The target is a DUF3558 domain-containing protein from Amycolatopsis.

Target sequence: MAAADVLKSMDACTVLNQLLAGQGFDQGERKTTRNECVATKLDYGGLGIALDPVQNLAELQAQLPGTTGLQISGRKALMGQPSGPGSCEVGLEVDEHARAVVIASISRSDLRDQVCTAAQELATKLEPVLPRG

Starting binder sequence: NFDFLMSEEEYRGMSLEAAEYAVRKVMQRLFLMIADLERALRLGLADDREEVEEELREAKFYYEKQSAIFARVRKELRRREGLPD

The two are predicted to dock like this:
């Protein structure tokens, strides 16, 4: 089974709720039919994942200029801040035509410096459950 | 869409501590709404792009208004406690 097909079978909210268990977040809410979920924590912000079986990291780089490359547990990844200092995304390569994206938005101003660290920590938890291409 | 907003009159009817907490909650909701709308536009997910752009402009406008209220409430709290701004 191709990695993109496995990704299609995964439910973003089920995965997100498992990864955030015990951390004080509300249950995740599905954002789109594209298998994306976001969970919020009062007086903090929100964390989410998008499981995308049709777009890759090159397309993420085009959609989010200024990303930097990194490795998450040996998996190729990109990281960038789409709306300035309070938001951060980490995209993980799944396949030549598939990706998973972690989304962090920290609204509380005294915690915003942590936003990309928060995205990377969630990406690290997500990486082992993603299929290998 | 914006029925969670509070007026300046409503904030003035609260203790300063309650107002600070209330405006912080409203600002969090607006901040997350802005992020979600911007992501939707960036990814081409909007069914009606003009409608999403208008909602984004409104959310940013209200965020700035709430931010000004927050700054005034924080300044008054610090003044009451004898703390510098």
């Amino acid at each position: 089974m191709a990695a993109a097909d496995v990704l299609k079978s995964m439910d973003a909210c089920t995965v997100l709720n498992q990864l955030l268990a015990g951390q004080g977040f509300d249950q995740g809410e599905r954002k789109t039919t594209r298998n994306e979920c976001v969970a919020t924590k009062l007086d903090y912000g929100g964390l989410g994942i998008a499981l995308d079986p049709v777009q890759n990291l090159a397309e993420l780089q085009a959609q989010l200029p200024g990303t930097t490359g990194l490795q998450i547990s040996g998996r190729k990844a990109l990281m960038g801040q789409p709306s300035g200092p309070g938001s951060c995304e980490v995209g993980l390569e799944v396949d030549e035509h598939a990706r998973a994206v972690v989304i962090a938005s920290i609204s509380r101003s005294d915690l915003r410096d942590q936003v990309c660290t928060a995205a990377q920590e969630l990406a690290t938890k997500l990486e082992p459950v993603l299929p290998r291409g | 869409n914006f029925d969670f907003l509070m007026s300046e009159e409503e904030y003035r009817g609260m203790s300063l501590e309650a107002a600070e907490y209330a405006v912080r909650k409203v600002m969090q909701r607006l901040f997350l709404m802005i992020a979600d709308l911007e992501r939707a536009l960036r990814l081409g997910l909007a069914d009606d792009r003009e409608e999403v752009e208008e909602e984004l402009r409104e959310a940013k406008f209200y965020y700035e208004k709430q931010s000004a209220i927050f700054a005034r409430v924080r300044k008054e709290l610090r003044r009451r406690e004898g703390l510098p701004d």

All structures and outcomes here are computed predictions of the interface and its quality, and none has been tested by experiment.

## Mutant 1: position 39

Changing binder arginine 39 to histidine is predicted to be strongly deleterious. From the binder's second helix, Arg39 forms salt bridges with target Glu36 and Glu89 and lies against Ile103. With histidine, the binder cannot be placed reliably. A shorter, mostly uncharged side chain probably serves this acidic patch poorly.

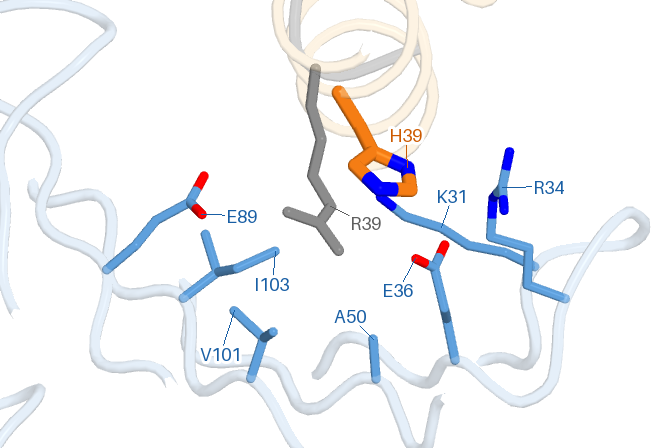
Arginine 39 (gray) to histidine (orange), with target residues in blue, including Glu36, Glu89 and Ile103. Each close-up shows one of several predicted models, with close polar atoms joined by dashes; only those that persist from model to model count as bonds in the text.

## Mutant 2: positions 24, 25 and 43

Arginine 24 to leucine, lysine 25 to asparagine and leucine 43 to phenylalanine, all in helix 2, give a mutant inferior by the score to the parent sequence, the best design so far. Position 24 loses its salt bridge to target Asp43, Asn25 still meets target Leu42, and Phe43 reaches target Leu60 as well as Gln63. The lost bridge may matter, but no edit is isolated.

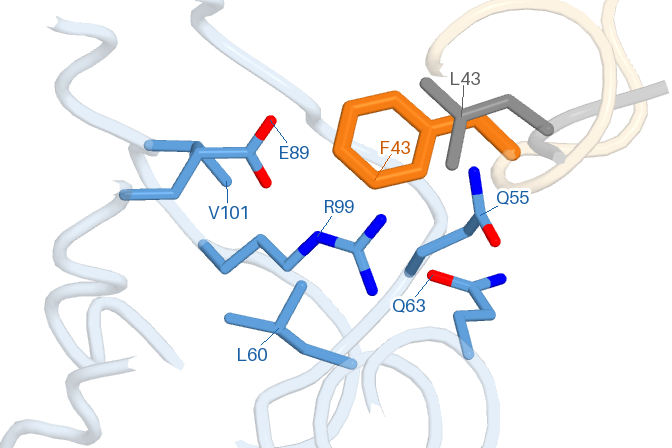
Leucine 43 to phenylalanine, near target Leu60 and Gln63.

## Mutant 3: position 31

Phenylalanine 31 to methionine is far inferior by the score. Midway along helix 2, the Phe31 ring rests against target Gly86, Ser105, Ile106, Ser107 and Arg112. The mutant yields no dependable binding geometry, suggesting that a flexible chain cannot replace this flat, rigid surface.

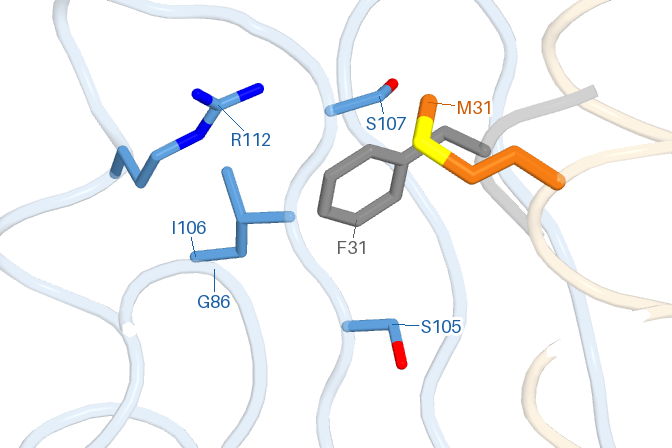
Phenylalanine 31 to methionine, with target Gly86, Ile106 and Arg112.

## Mutant 4: position 31

Phenylalanine 31 to leucine is predicted to be highly deleterious. The binder's placement is again uncertain, so new contacts cannot be assigned. Leucine is nonpolar but smaller and branched, which implies that hydrophobicity alone is insufficient here.

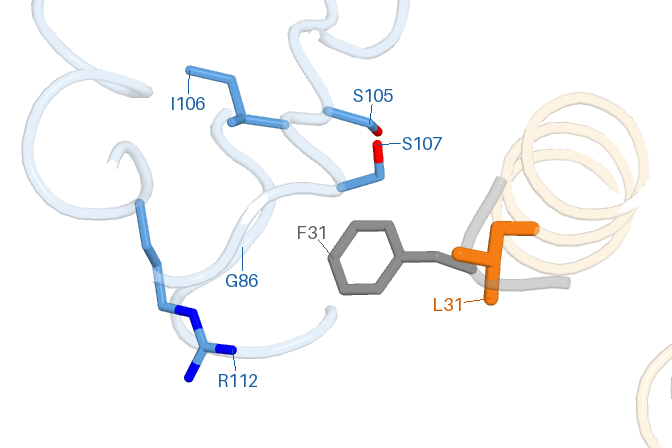
Phenylalanine 31 to leucine, beside target Ser105, Ile106 and Ser107.

## Mutant 5: positions 32, 35 and 36

Together, leucine 32 to phenylalanine, alanine 35 to glutamine and aspartate 36 to asparagine are predicted to be deleterious. Phe32 retains leucine's contacts with target Thr40, Gly45 and Ser105 but loses Gly46. Gln35 gains hydrogen bonds to target Ser87 and Ser105, while uncharged Asn36 forfeits a salt bridge to target Lys31.

Elsewhere, the backbone of binder Leu43 gains a hydrogen bond to target Gln55, but binder Phe31 leaves target Ile106 and Arg112, and binder Arg39 loses target Glu89. The new hydrogen bonds apparently fail to offset the disruption.

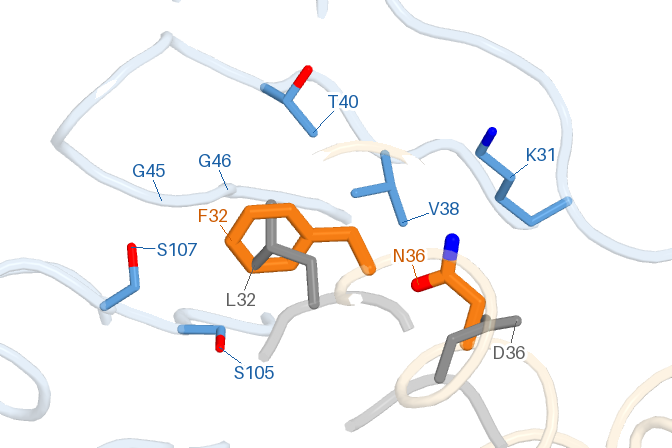
Leucine 32 to phenylalanine and aspartate 36 to asparagine, with target Lys31, Thr40 and Gly45.

## Mutant 6: position 31

With phenylalanine 31 to serine, the binder is far inferior by the score. Small, polar Ser31 holds none of the ring's contacts, and the binder shifts. Its Leu43 backbone finds a hydrogen bond to target Gln55, while its Arg39 parts from target Glu89. The ring seems to help position the whole helix.

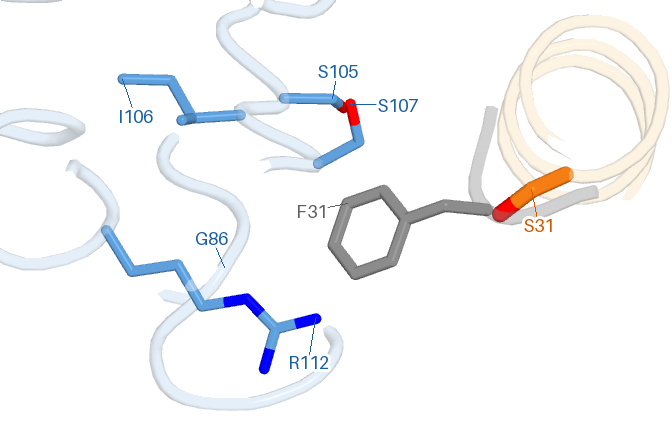
Phenylalanine 31 to serine, with target Gly86, Ser107 and Arg112.

## Mutant 7: position 31

The edit phenylalanine 31 to asparagine is predicted to be severely deleterious. No trustworthy arrangement of the complex emerges. Like methionine, leucine and serine, asparagine lacks the broad aromatic face that this site appears to need.

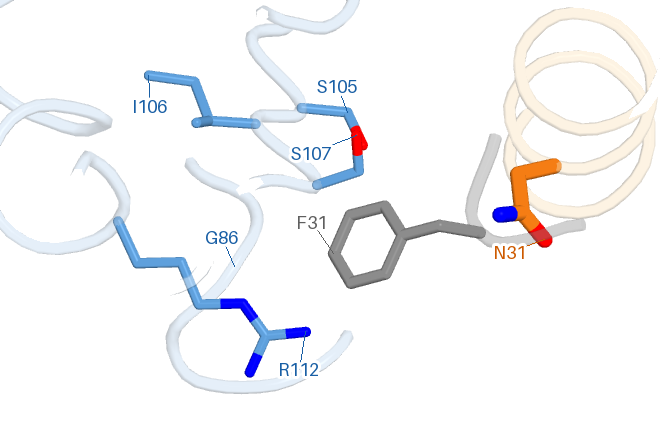
Phenylalanine 31 to asparagine, with target Ser105, Ile106 and Arg112.

## Mutant 8: position 43

Leucine 43 to proline, at the end of helix 2, is inferior by the score. Contact with target Gln63 disappears, binder Asp36 no longer nestles against target Lys31, and binder Arg39 loses its bridge to target Glu89. Proline has little reach and no backbone amide hydrogen, so it may also distort the last turn.

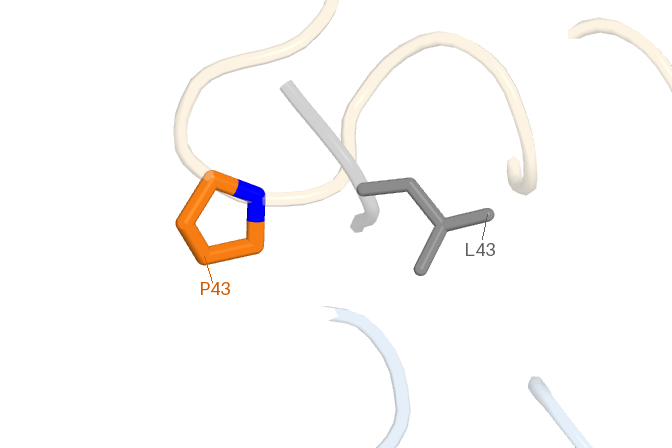
Leucine 43 to proline, with the old binder overlaid on the new pose and no target residue near enough to draw.

## Mutant 9: positions 21, 31, 45 and 63

This mutant combines tyrosine 21 to glutamine, phenylalanine 31 to tryptophan, leucine 45 to isoleucine and tyrosine 63 to glycine, and is predicted to be deleterious. Gln21 only grazes target Leu42, where tyrosine sits snugly. Trp31 keeps most of the ring contacts, trading target Ser105 for Pro85, and loop residue 45 stays against target Arg34. Gly63 gives up a faint contact with target Arg112 and may loosen helix 3. A larger aromatic thus fits at 31, though its own effect is unknown.

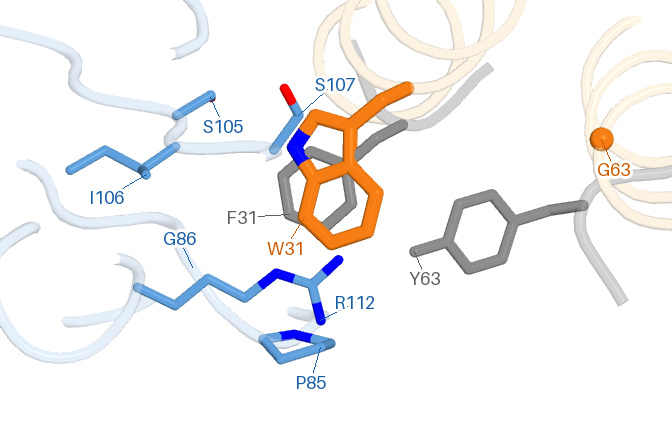
Phenylalanine 31 to tryptophan and tyrosine 63 to glycine, with target Pro85, Ile106 and Arg112.

## Mutant 10: position 43

Leucine 43 to tyrosine is predicted to be beneficial. Where leucine meets only target Gln63, tyrosine also reaches Arg34, Leu60 and Glu89, hydrogen bonding to the last. A long ring with a polar tip plausibly suits this mixed surface. Binder Leu45 also gains contact with target Thr32. The bridge from binder Arg39 to target Glu89 is lost, so it appears dispensable here. This mutant becomes the parent sequence.

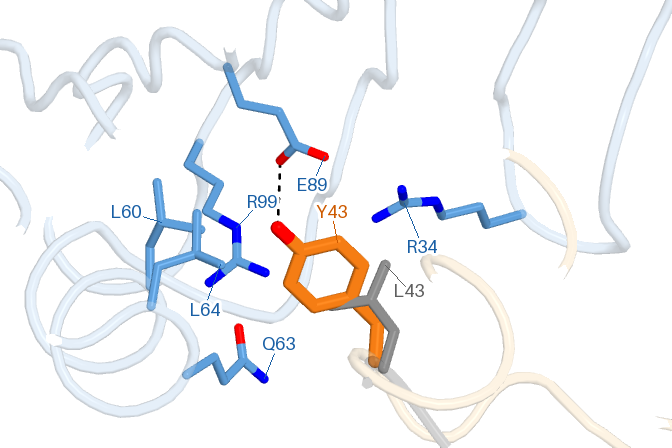
Leucine 43 to tyrosine, among target Arg34, Leu60, Gln63 and Glu89.

## Mutant 11: positions 28, 31 and 38

Glutamine 28 to lysine, phenylalanine 31 to glutamate and glutamate 38 to serine leave the binder far inferior by the score. In the parent sequence, Gln28 hydrogen bonds to the backbone of target Lys41, Asp43 and Tyr44, and Glu38 to target Ser83. The mutant has no reliable placement. Losing Phe31 could be explanation enough, so the cost of the other edits is unclear.

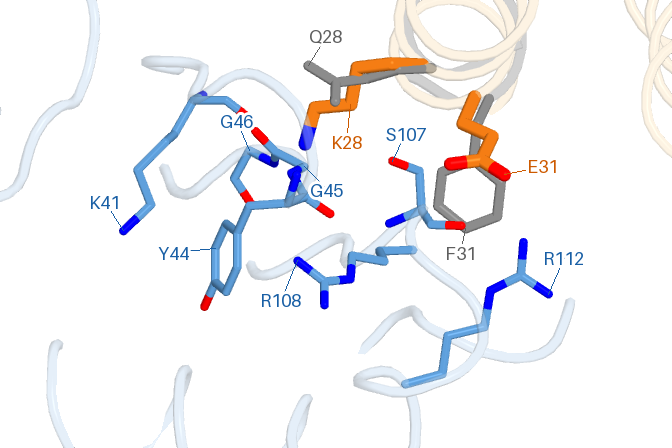
Phenylalanine 31 to glutamate and glutamine 28 to lysine, overlaid on the earlier pose near target Lys41, Tyr44 and Arg112.

## Mutant 12: positions 23, 40 and 43

The combination of valine 23 to isoleucine, alanine 40 to valine and tyrosine 43 to tryptophan is superior by the score. Trp43 exchanges tyrosine's partners for target Ala50 and Val101, nonpolar strand residues that should suit an indole. Val40 brushes target Thr32, and position 23 still makes no lasting contact. Binder Gln28 adds target Gly45, and binder Arg39 no longer sits close to the like-charged target Arg34. Tryptophan is a plausible contributor but is not tested alone. All three edits enter the parent sequence.

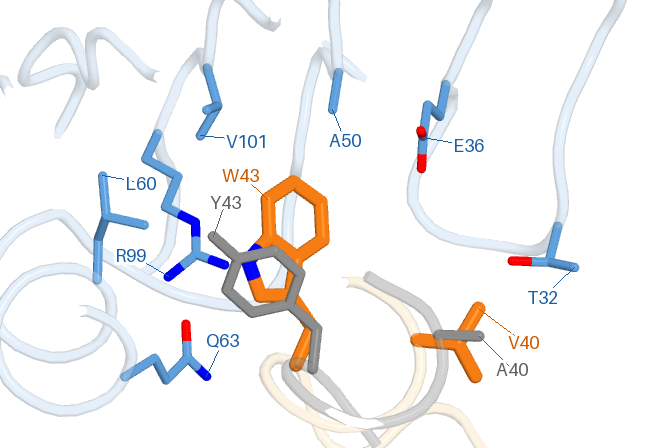
Tyrosine 43 to tryptophan and alanine 40 to valine, with target Thr32, Ala50 and Val101.

## Mutant 13: positions 32, 36 and 45

Leucine 32 to alanine, aspartate 36 to glutamate and leucine 45 to proline are jointly predicted to be strongly deleterious. Ala32 loses target Thr40, Gly45 and Gly46, and Pro45 keeps only a slight contact with target Arg34. In the parent sequence, Asp36 now lies near the like-charged target Glu36; its replacement leans on target Lys31 instead. Removal of the leucine surfaces is the likelier cause of the decline.

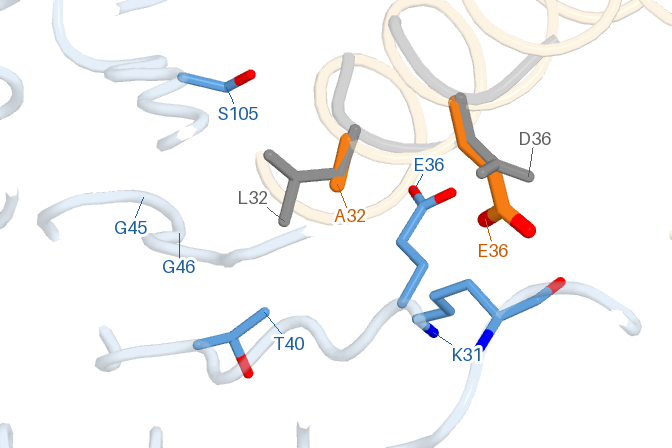
Leucine 32 to alanine and aspartate 36 to glutamate, with target Lys31, Glu36, Thr40 and Gly45.

## Mutant 14: position 80

Arginine 80 to lysine is predicted to be neutral. This helix 3 edit preserves charge, and neither side chain engages the target consistently. Binder Leu32 picks up target Ser105 without evident benefit, and the parent sequence keeps Arg80.

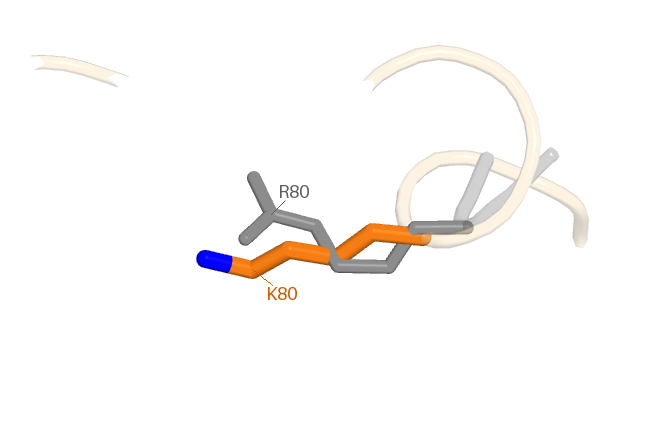
Arginine 80 to lysine, with no target residue near enough to draw.

## Mutant 15: positions 28, 36, 45 and 63

A mutant carrying glutamine 28 to leucine, aspartate 36 to serine, leucine 45 to lysine and tyrosine 63 to asparagine is far inferior by the score. Leu28 touches target Thr40, Leu42 and Gly45, but its side chain cannot hydrogen bond to the target backbone. Ser36 meets target Lys31, Lys45 leaves target Arg34 for a salt bridge with Glu59, and Asn63 loses a marginal contact with target Arg112.

The effects spread. Binder Arg29 pairs with target Glu29 but approaches the positive Lys31, and binder Val40 settles against target Thr32. Binder Phe31 loses target Gly86 and Arg112, and binder Glu38 loses target Ser83. The new salt bridges seem a poor exchange for the lost hydrogen bonds and ring contacts.

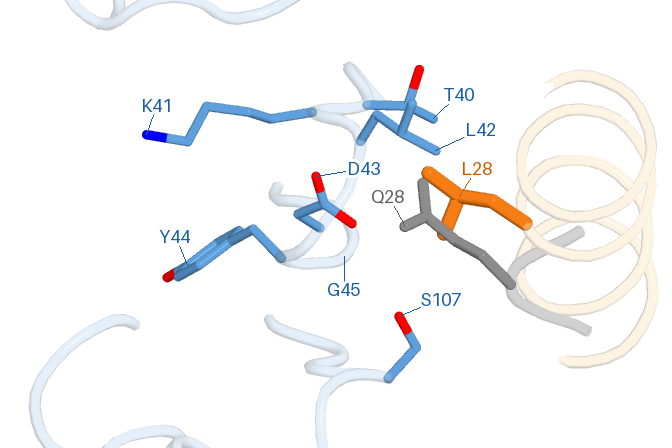
Glutamine 28 to leucine, beside target Thr40 through Gly45.

## Mutant 16: positions 18, 24, 36 and 52

Alanine 18 to aspartate, arginine 24 to isoleucine, aspartate 36 to glutamate and valine 52 to alanine are together predicted to be beneficial. Ile24 replaces the salt bridge to target Asp43 with simple packing. The longer side chain at 36 reaches target Lys31 and no longer crowds target Glu36, which may ease repulsion. Positions 18 and 52 have no persistent target contacts to explain any effect. No single edit can be credited, and all four are kept.

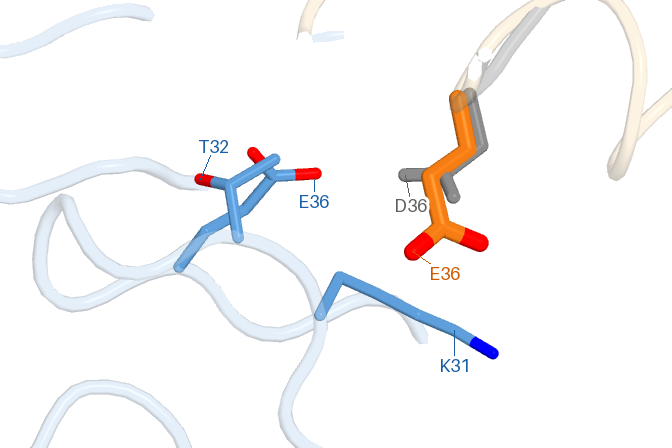
Aspartate 36 to glutamate, with target Lys31, Thr32 and Glu36.

## What the predictions favor

Mutant 16 is the best design overall, far superior by the score to the start, with a confidently predicted interface. It differs from the starting binder in having Asp18, Ile23, Ile24, Glu36, Val40, Trp43 and Ala52.

Final binder sequence: NFDFLMSEEEYRGMSLEDAEYAIIKVMQRLFLMIAELERVLRWGLADDREEAEEELREAKFYYEKQSAIFARVRKELRRREGLPD

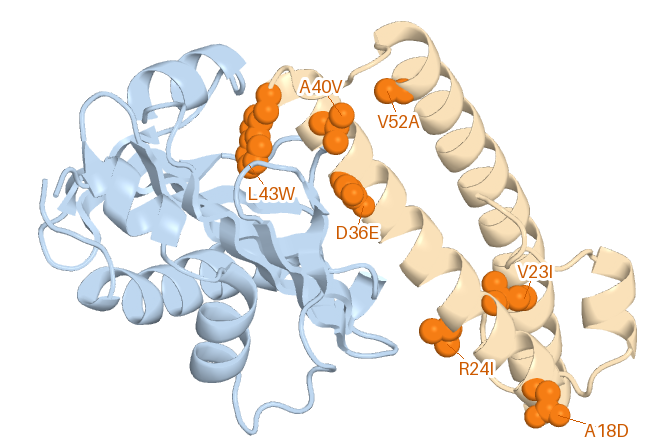
The final complex, with the target pale blue, the binder pale orange and side chains that differ from the start as orange spheres.

Helix 2 carries most of the modelled interface. Single edits give the clearest preferences: phenylalanine at binder position 31, against target Gly86 and Ser105 through Ser107; arginine at 39, paired with target Glu36; and tyrosine over leucine at 43. The best design has tryptophan there, reaching target Ala50 and Val101.

Less directly, combined edits favor glutamine at 28 to bond with the target backbone, leucines at 32 and 45 for packing, and perhaps glutamate at 36 beside target Lys31. Supporting contacts in the final model join binder Tyr21 and Lys25 to target Leu42, binder Glu38 to target Ser83, binder Arg42 to target Glu89, and binder Tyr63 to target Arg112.

The predictions disfavor nonaromatic residues at 31, histidine at 39 and proline at 43. They also argue against adding polar interactions at the expense of the contacts made by binder Gln28 and Phe31.